# Mutating a nanobody against Cas2

The target was the CRISPR-associated endoribonuclease Cas2 from Methylothermaceae.

Target sequence: MSLHQKRPHLVCYDIADPGRLGRVHRYLKKTGLALQYSVFLLHVNARQLEKIHAALERVIDPVEDDIRIYPLPLQPQWESFGQPMWPETFVPQTLPLPPESGMVE

Starting nanobody, numbered sequentially rather than by an antibody scheme: QVQLVETGGGLVQAGGSLRLSCAASGNTSNIFIMGWYRQAPGKQRELVAAIFRLGRIVYADSVQGRFTISRDNAKNAVYLQMNSLTPEDTAVYFCNAEVLGPSPFDDSYEYWGQGTQVTVSS

In silico complex, binder last:
């Protein structure tokens, strides 16, 4: 929305070269929460996102690699099963469900 | 090393229009955001409009629908068309550019112009 308002974004990637993969993974690990090895949740504003986008473009091979960035609503809803993997303070308020509720959407 | 030069400020009556220009020179190939900020006396500098490398545009709520930012990549220039001006738009307007660092993941650098005065009289 605004230049300074942070919103959640999902970054997903498939990178062919192990060297480039390691560089991208290490960079995103400093910037956001790893949901899976190649899937990150970032809570960033528009300025930060543009910088991240430009940095990734300078590293990846546009022929061999794929990165996708999905903006999420301010309060995305998630379903999660199993053990929680990430800090409560980073996860959007609507995720995850308590273990004993068993709600499936 | 990016230098920014603003032009187009001046005095205008309420309801009028002005067009600001900002020319960038130097190492402009790594600019990823350009935009306009303004500062009225006694107030904090505030964003007016920004244009991103891939073409996304952001406006402050107070100028949405009245101001238009545009870019000429061949000239490394951005423009701010300001319509329906009111005395509350009176401020020094500053061009701003953000430039990527030498390595992909380095911090970015920020550059500012000297500012151009816009005065809107009733």

All structures and binding outcomes here are predictions from modelled interfaces, not measurements.

## 1. P104Q

P104Q, in the binder's CDR3, lowered predicted affinity relative to the starting design, which remained the parent. The proline had rested against A55, R58 and V59 on a target helix, whereas the glutamine candidate could not be placed with confidence. A polar amide probably suited this largely nonpolar patch less well than the proline ring.

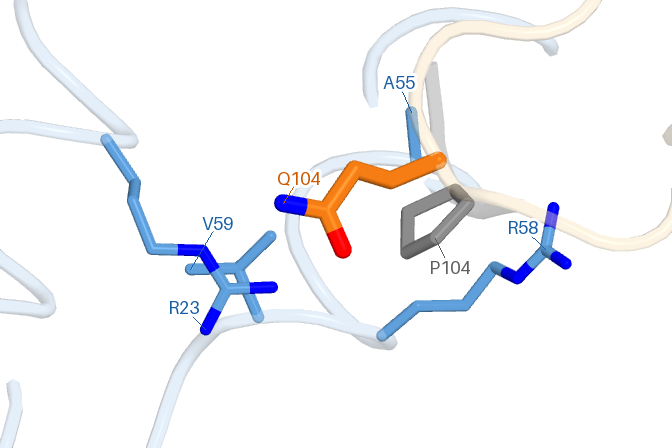
P104Q is shown with target residues R23, A55, R58 and V59, with the old side chain in gray, the new one in orange and the target's residues in blue. Each close-up shows one of several predicted models, with close polar atoms joined by dashes; the text goes by what most predictions agree on, which may be fewer bonds.

## 2. S108K

With S108K, also in CDR3, binding was expected to be weaker than the parent's. The small serine had lain against the target's K51, and the candidate had no reliable bound model. A long, positively charged side chain beside another lysine may have caused both crowding and repulsion. Serine was retained.

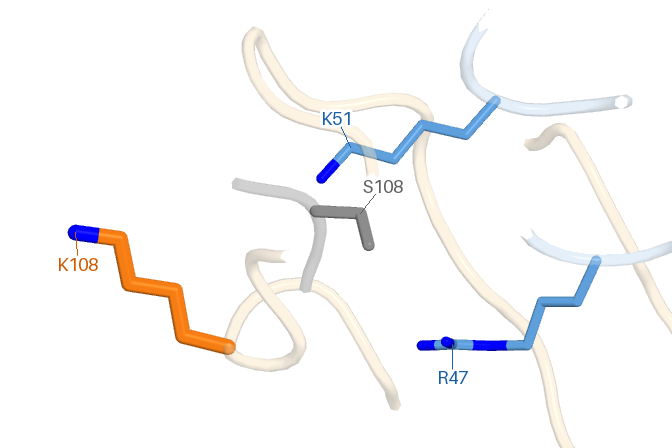
S108K is shown on the earlier design's pose, with target residues R47 and K51.

## 3. F52I

Engineering F52I into CDR2 made the binder neither a tighter nor a looser partner in the prediction. Phenylalanine had touched the target's L3, A46 and E50, while the smaller isoleucine reached only E50. The binder's V58 also lost touch with L3, but its Y37 gained a hydrogen bond to the target's H4, which may have offset the losses. The parent was unchanged.

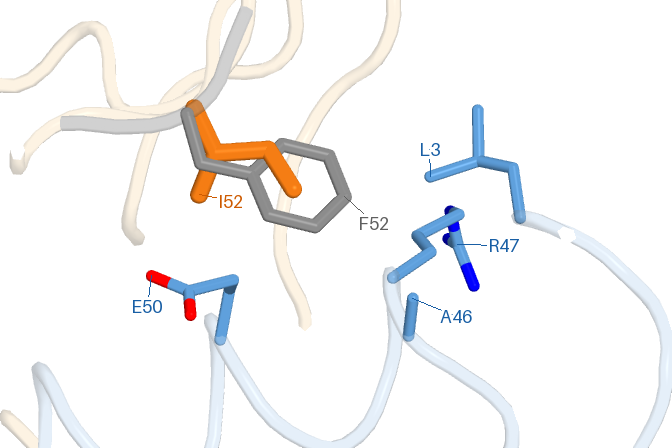
F52I is shown with target residues L3, A46, R47 and E50.

## 4. N30D/V58Y

Modelling placed N30D/V58Y above the parent. In CDR1, N30 had made no lasting contact, whereas aspartate lay against the target's R58 and formed a salt bridge with it. In CDR2, the binder's V58 had touched target L3, and the larger tyrosine met A46 instead. The binder's F32 and L100 picked up target A54 and A55, respectively, while P104 lost V59.

Charge pairing and extra packing were both plausible contributors, but the two mutations were not tested separately. This candidate became the parent.

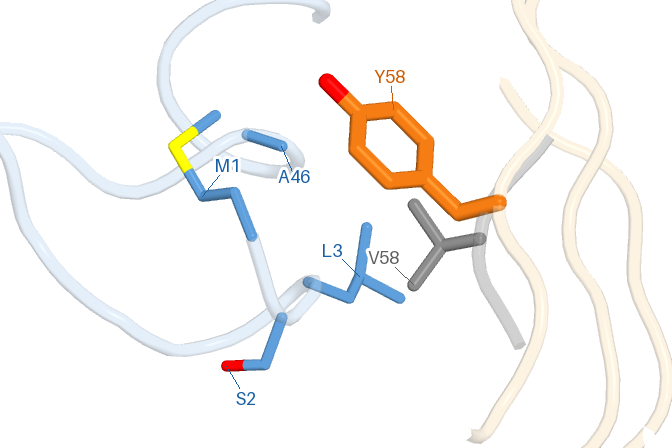
V58Y is shown with target residues M1, S2, L3 and A46.

## 5. L100K

L100K, in CDR3, was predicted to be a major setback. Leucine had covered the target's A54 and A55, and with lysine no dependable pose emerged. Alanines offer a nonpolar surface with nothing to balance a charge, and the target's K51 and R58 were close by, so a positive group was probably unwelcome. The mutation was dropped.

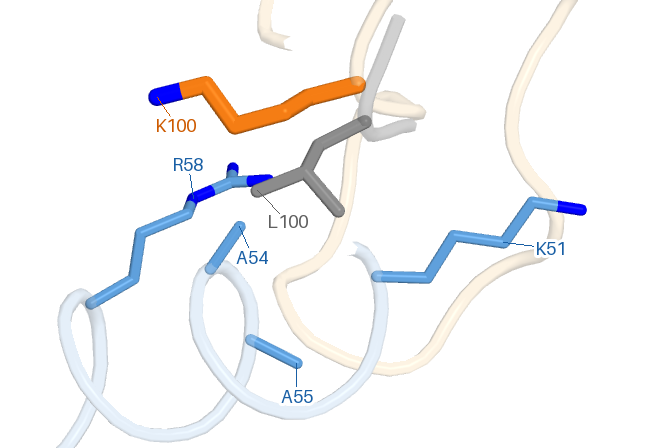
L100K is shown with target residues K51, A54, A55 and R58.

## 6. I33Y

The CDR1 mutation I33Y roughly matched the parent in predicted affinity. Isoleucine had leaned on the target's R47. Tyrosine kept that contact, added a hydrogen bond to R47 and reached target L3.

The surroundings shifted too. The binder's Y37 and F52 gained contacts with R47, and its R56 with target E50. However, F32 lost target A54, F52 lost A46, and R53 lost a backbone hydrogen bond to E50. The gains and losses apparently cancelled, and the parent stayed.

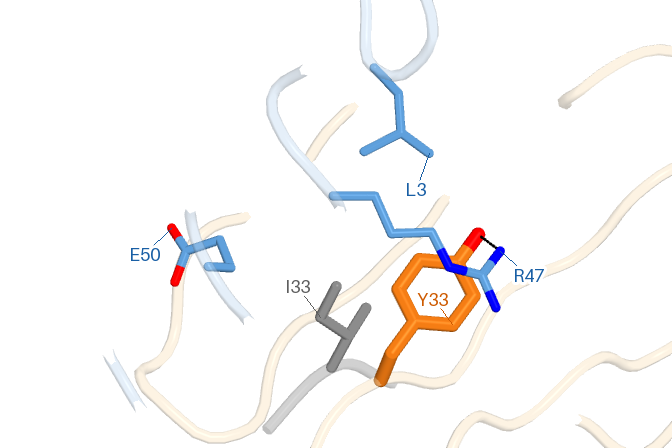
I33Y is shown with target residues L3, R47 and E50.

## 7. I33D

For I33D, at the same CDR1 position, expected binding was far weaker than the parent's. Isoleucine's contact with the target's R47 gave way to an uncertain pose. Although aspartate can pair with arginine, it offers little nonpolar surface and would have sat near the target's acidic E50. Since isoleucine and tyrosine both served, this position seemed to need packing bulk more than a complementary charge. I33 was kept.

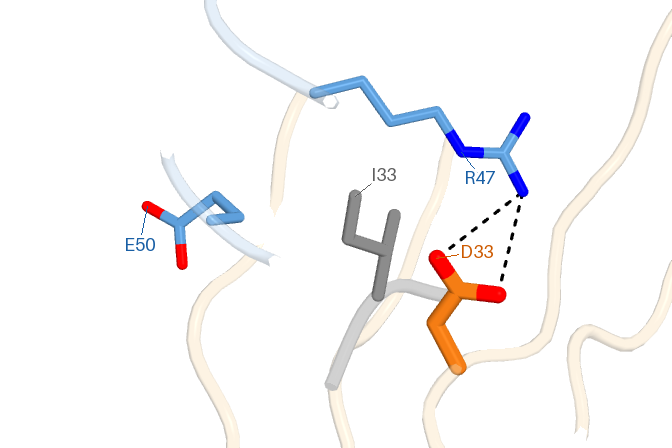
I33D is shown with target residues R47 and E50.

## 8. P104G

Putting P104G into CDR3 made the binder a looser partner in the model. The parent's proline had contacted the target's A55 and R58, but the glycine candidate did not settle convincingly on the target. Glycine removes the side chain and frees the backbone, so lost packing and a more mobile loop were both possible causes. It was not carried forward.

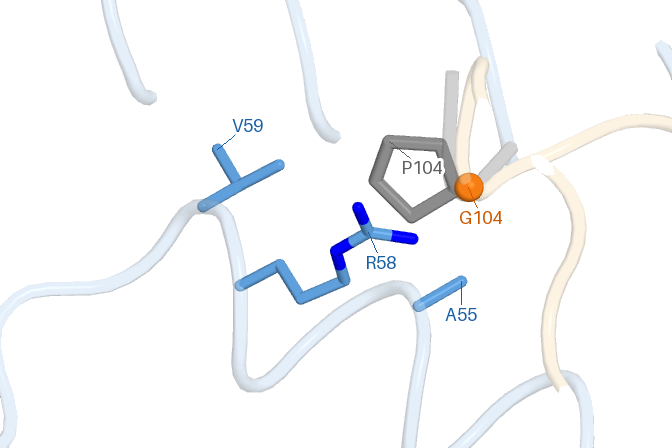
P104G is shown with target residues A55, R58 and V59.

## 9. F105N

The computed ranking put F105N below the parent. This CDR3 phenylalanine had nestled among the target's R23, V24, Y27, A55, L56 and V59, and the asparagine candidate yielded no trustworthy placement. A short, polar side chain was probably a poor substitute for an aromatic ring in such a hydrophobic setting. The parent kept F105.

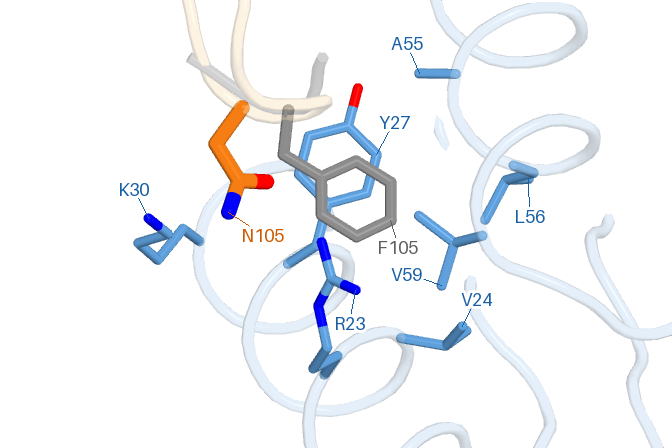
F105N is shown on the earlier design's pose, with target residues R23, V24, Y27, K30, A55, L56 and V59.

## 10. P104I

P104I, in CDR3, was a predicted improvement. Isoleucine preserved the proline's contacts with target A55 and R58 and extended to Y27 and V59. Its neighbour F105 shifted, leaving the target's R23, A55 and L56 and meeting R26 and K30.

Together with the glutamine and glycine results, this suggested that position 104 needed nonpolar surface more than proline's rigidity, and that a branched side chain filled the space better. The new parent carried N30D/V58Y/P104I.

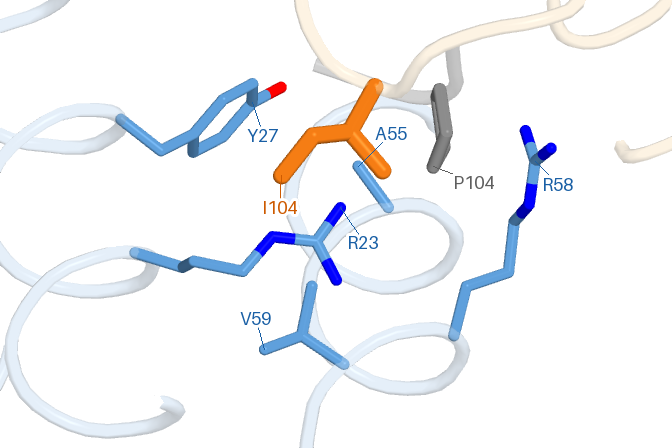
P104I is shown with target residues R23, Y27, A55, R58 and V59.

## 11. G101W

G101W, in CDR3, sharply reduced predicted affinity relative to the parent. Glycine had formed a backbone hydrogen bond with the target's R58, and the tryptophan candidate lacked a credible bound arrangement. Glycine allows close approaches and backbone angles that other residues resist, so the bulky indole may have clashed or distorted the loop. The mutation was set aside.

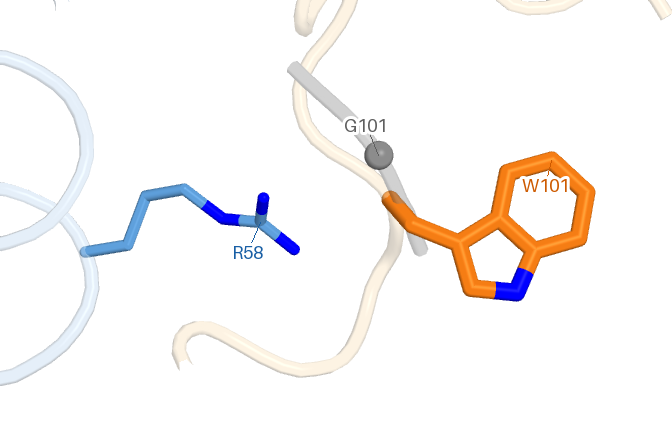
G101W is shown with target residue R58.

## 12. L54D

With L54D in CDR2, binding was expected to be on par with the parent's. Leucine had rested on the target's H53. Aspartate gave up that contact and made a backbone hydrogen bond to target E50, while the binder's R53 gained a salt bridge to the same glutamate. The aspartate also brought its own negative charge close to E50, which may have cancelled the benefit. The parent stood.

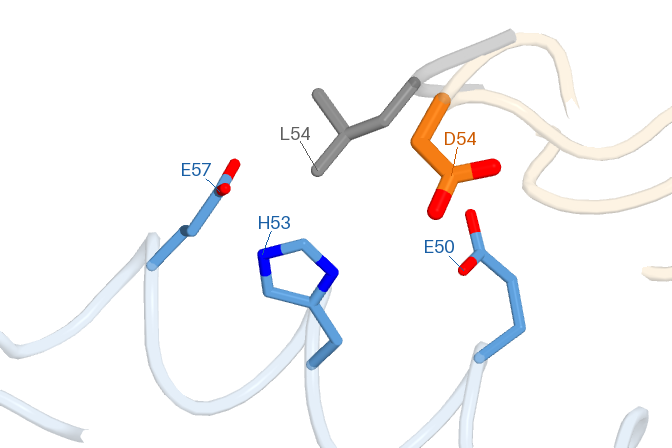
L54D is shown with target residues E50, H53 and E57.

## 13. D30S/E98I

Introducing D30S/E98I made the binder a much looser partner, according to the model. In the parent, D30 in CDR1 only grazed the target's R58, while E98 in CDR3 lay along target R47 and formed a salt bridge with it. The candidate could not be positioned reliably.

Both mutations removed a negative charge facing an arginine. The closer contact at E98 made it the likelier source of the loss, but no single mutation tested that idea. Neither change was kept.

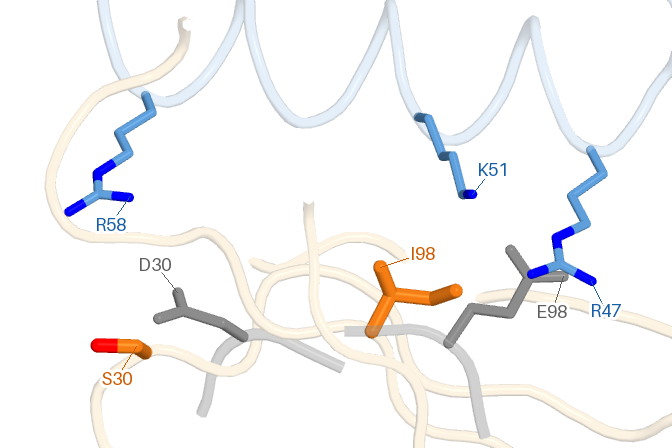
E98I and D30S are shown with target residues R47, K51 and R58.

## 14. L54Y

Modelling ranked L54Y, in CDR2, far above the parent. Where leucine had touched only the target's H53, tyrosine spread across E50, H53, A54 and E57. It also formed a hydrogen bond with E57 and a backbone hydrogen bond with E50, and the binder's F52 gained contact with target R47.

Aspartate had made a backbone bond to E50 without a net benefit. Tyrosine's advantage therefore probably came from a broad ring that covered the helix, together with an uncharged polar tip suited to its glutamates. This candidate became the parent.

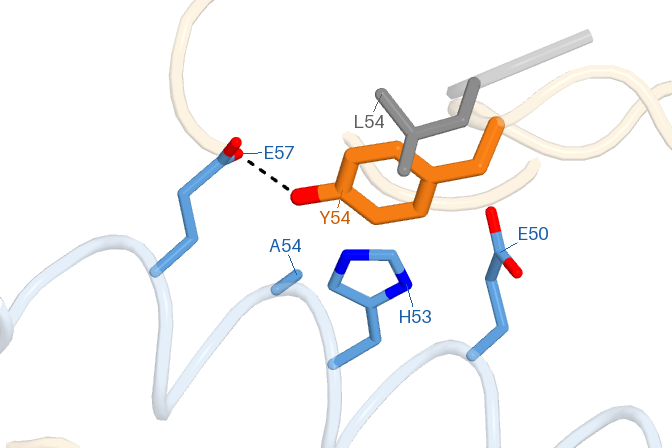
L54Y is shown with target residues E50, H53, A54 and E57.

## 15. P102E/I104T

The CDR3 pair P102E/I104T was likely a setback for predicted binding. P102 had made a backbone hydrogen bond to the target's R58, and I104 had fitted against Y27, A55, R58 and V59. Glutamate and threonine each merely brushed R58, and the binder's S108 lost contact with target K51.

The new glutamate formed no salt bridge despite the nearby arginine. A smaller, more polar residue at 104 also fitted the earlier losses there, although the effects of the two mutations could not be separated. The parent was retained.

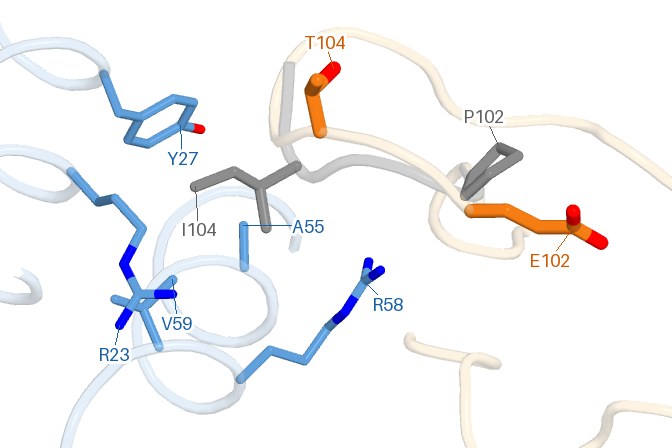
I104T and P102E are shown with target residues R23, Y27, A55, R58 and V59.

## 16. Y59F

Y59F, in CDR2, left predicted affinity about level with the parent's. Neither tyrosine nor phenylalanine engaged the target consistently, so the missing hydroxyl probably mattered little. The binder's I104 lost its contact with target R58, with no evident cost. The mutation was not adopted.

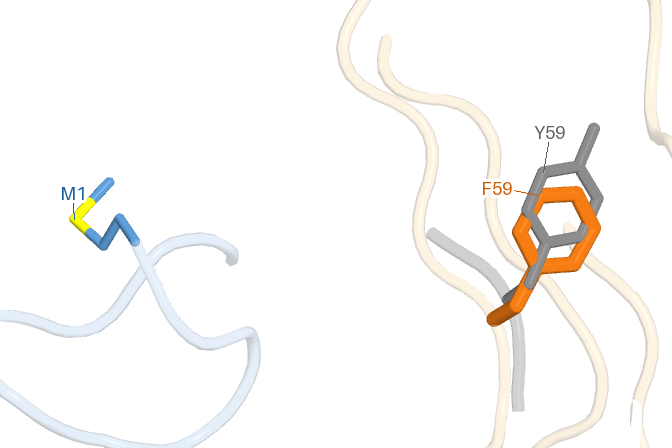
Y59F is shown with target residue M1.

## The final design

The best design was the candidate from step 14, carrying N30D/L54Y/V58Y/P104I. It had a confidently modelled interface and was predicted to bind far better than the starting nanobody.

Final sequence: QVQLVETGGGLVQAGGSLRLSCAASGNTSDIFIMGWYRQAPGKQRELVAAIFRYGRIYYADSVQGRFTISRDNAKNAVYLQMNSLTPEDTAVYFCNAEVLGPSIFDDSYEYWGQGTQVTVSS

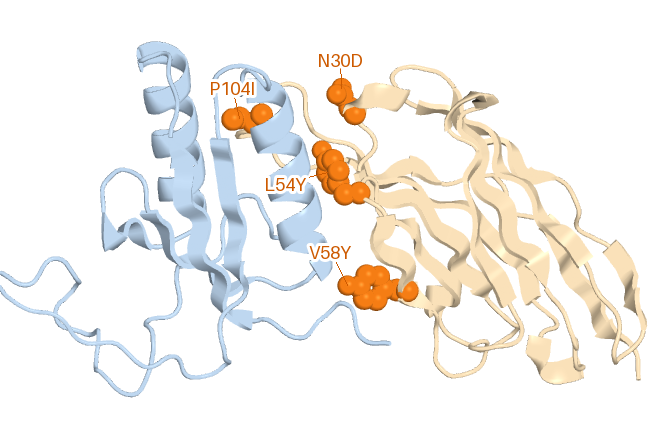
The whole final complex is shown with the target in pale blue, the binder in pale orange and the side chains that differ from the start as orange spheres.

## What the predictions favor against this target

The predictions favored broad coverage of the target's helical surface from A46 to V59, extending to Y27. In the binder's CDR3, that meant nonpolar side chains: leucine at 100 over target A54 and A55, isoleucine at 104 against Y27, A55, R58 and V59, and phenylalanine at 105 beside Y27. In CDR2, tyrosine at 54 gave the largest predicted gain, combining packing with a hydrogen bond to target E57. Position 33 accepted isoleucine or tyrosine against target R47, and position 52 accepted phenylalanine or isoleucine.

The favored design also paired charges, with binder D30 meeting target R58, E98 meeting R47, and R53 meeting E57, although none of these pairs was tested alone. Binder Y58, which arrived with D30, covered target L3 and A46. G101 and P102 held target R58 through their backbones, and a small serine at 108 fitted beside K51.

The models argued against lysine at binder positions 100 and 108, a bulky residue at 101, aspartate at 33, and polar or undersized side chains at 104 and 105. They also disfavored removing the acids at 30 and 98 together. An opposite charge nearby was not reason enough to give up a side chain that already packed well.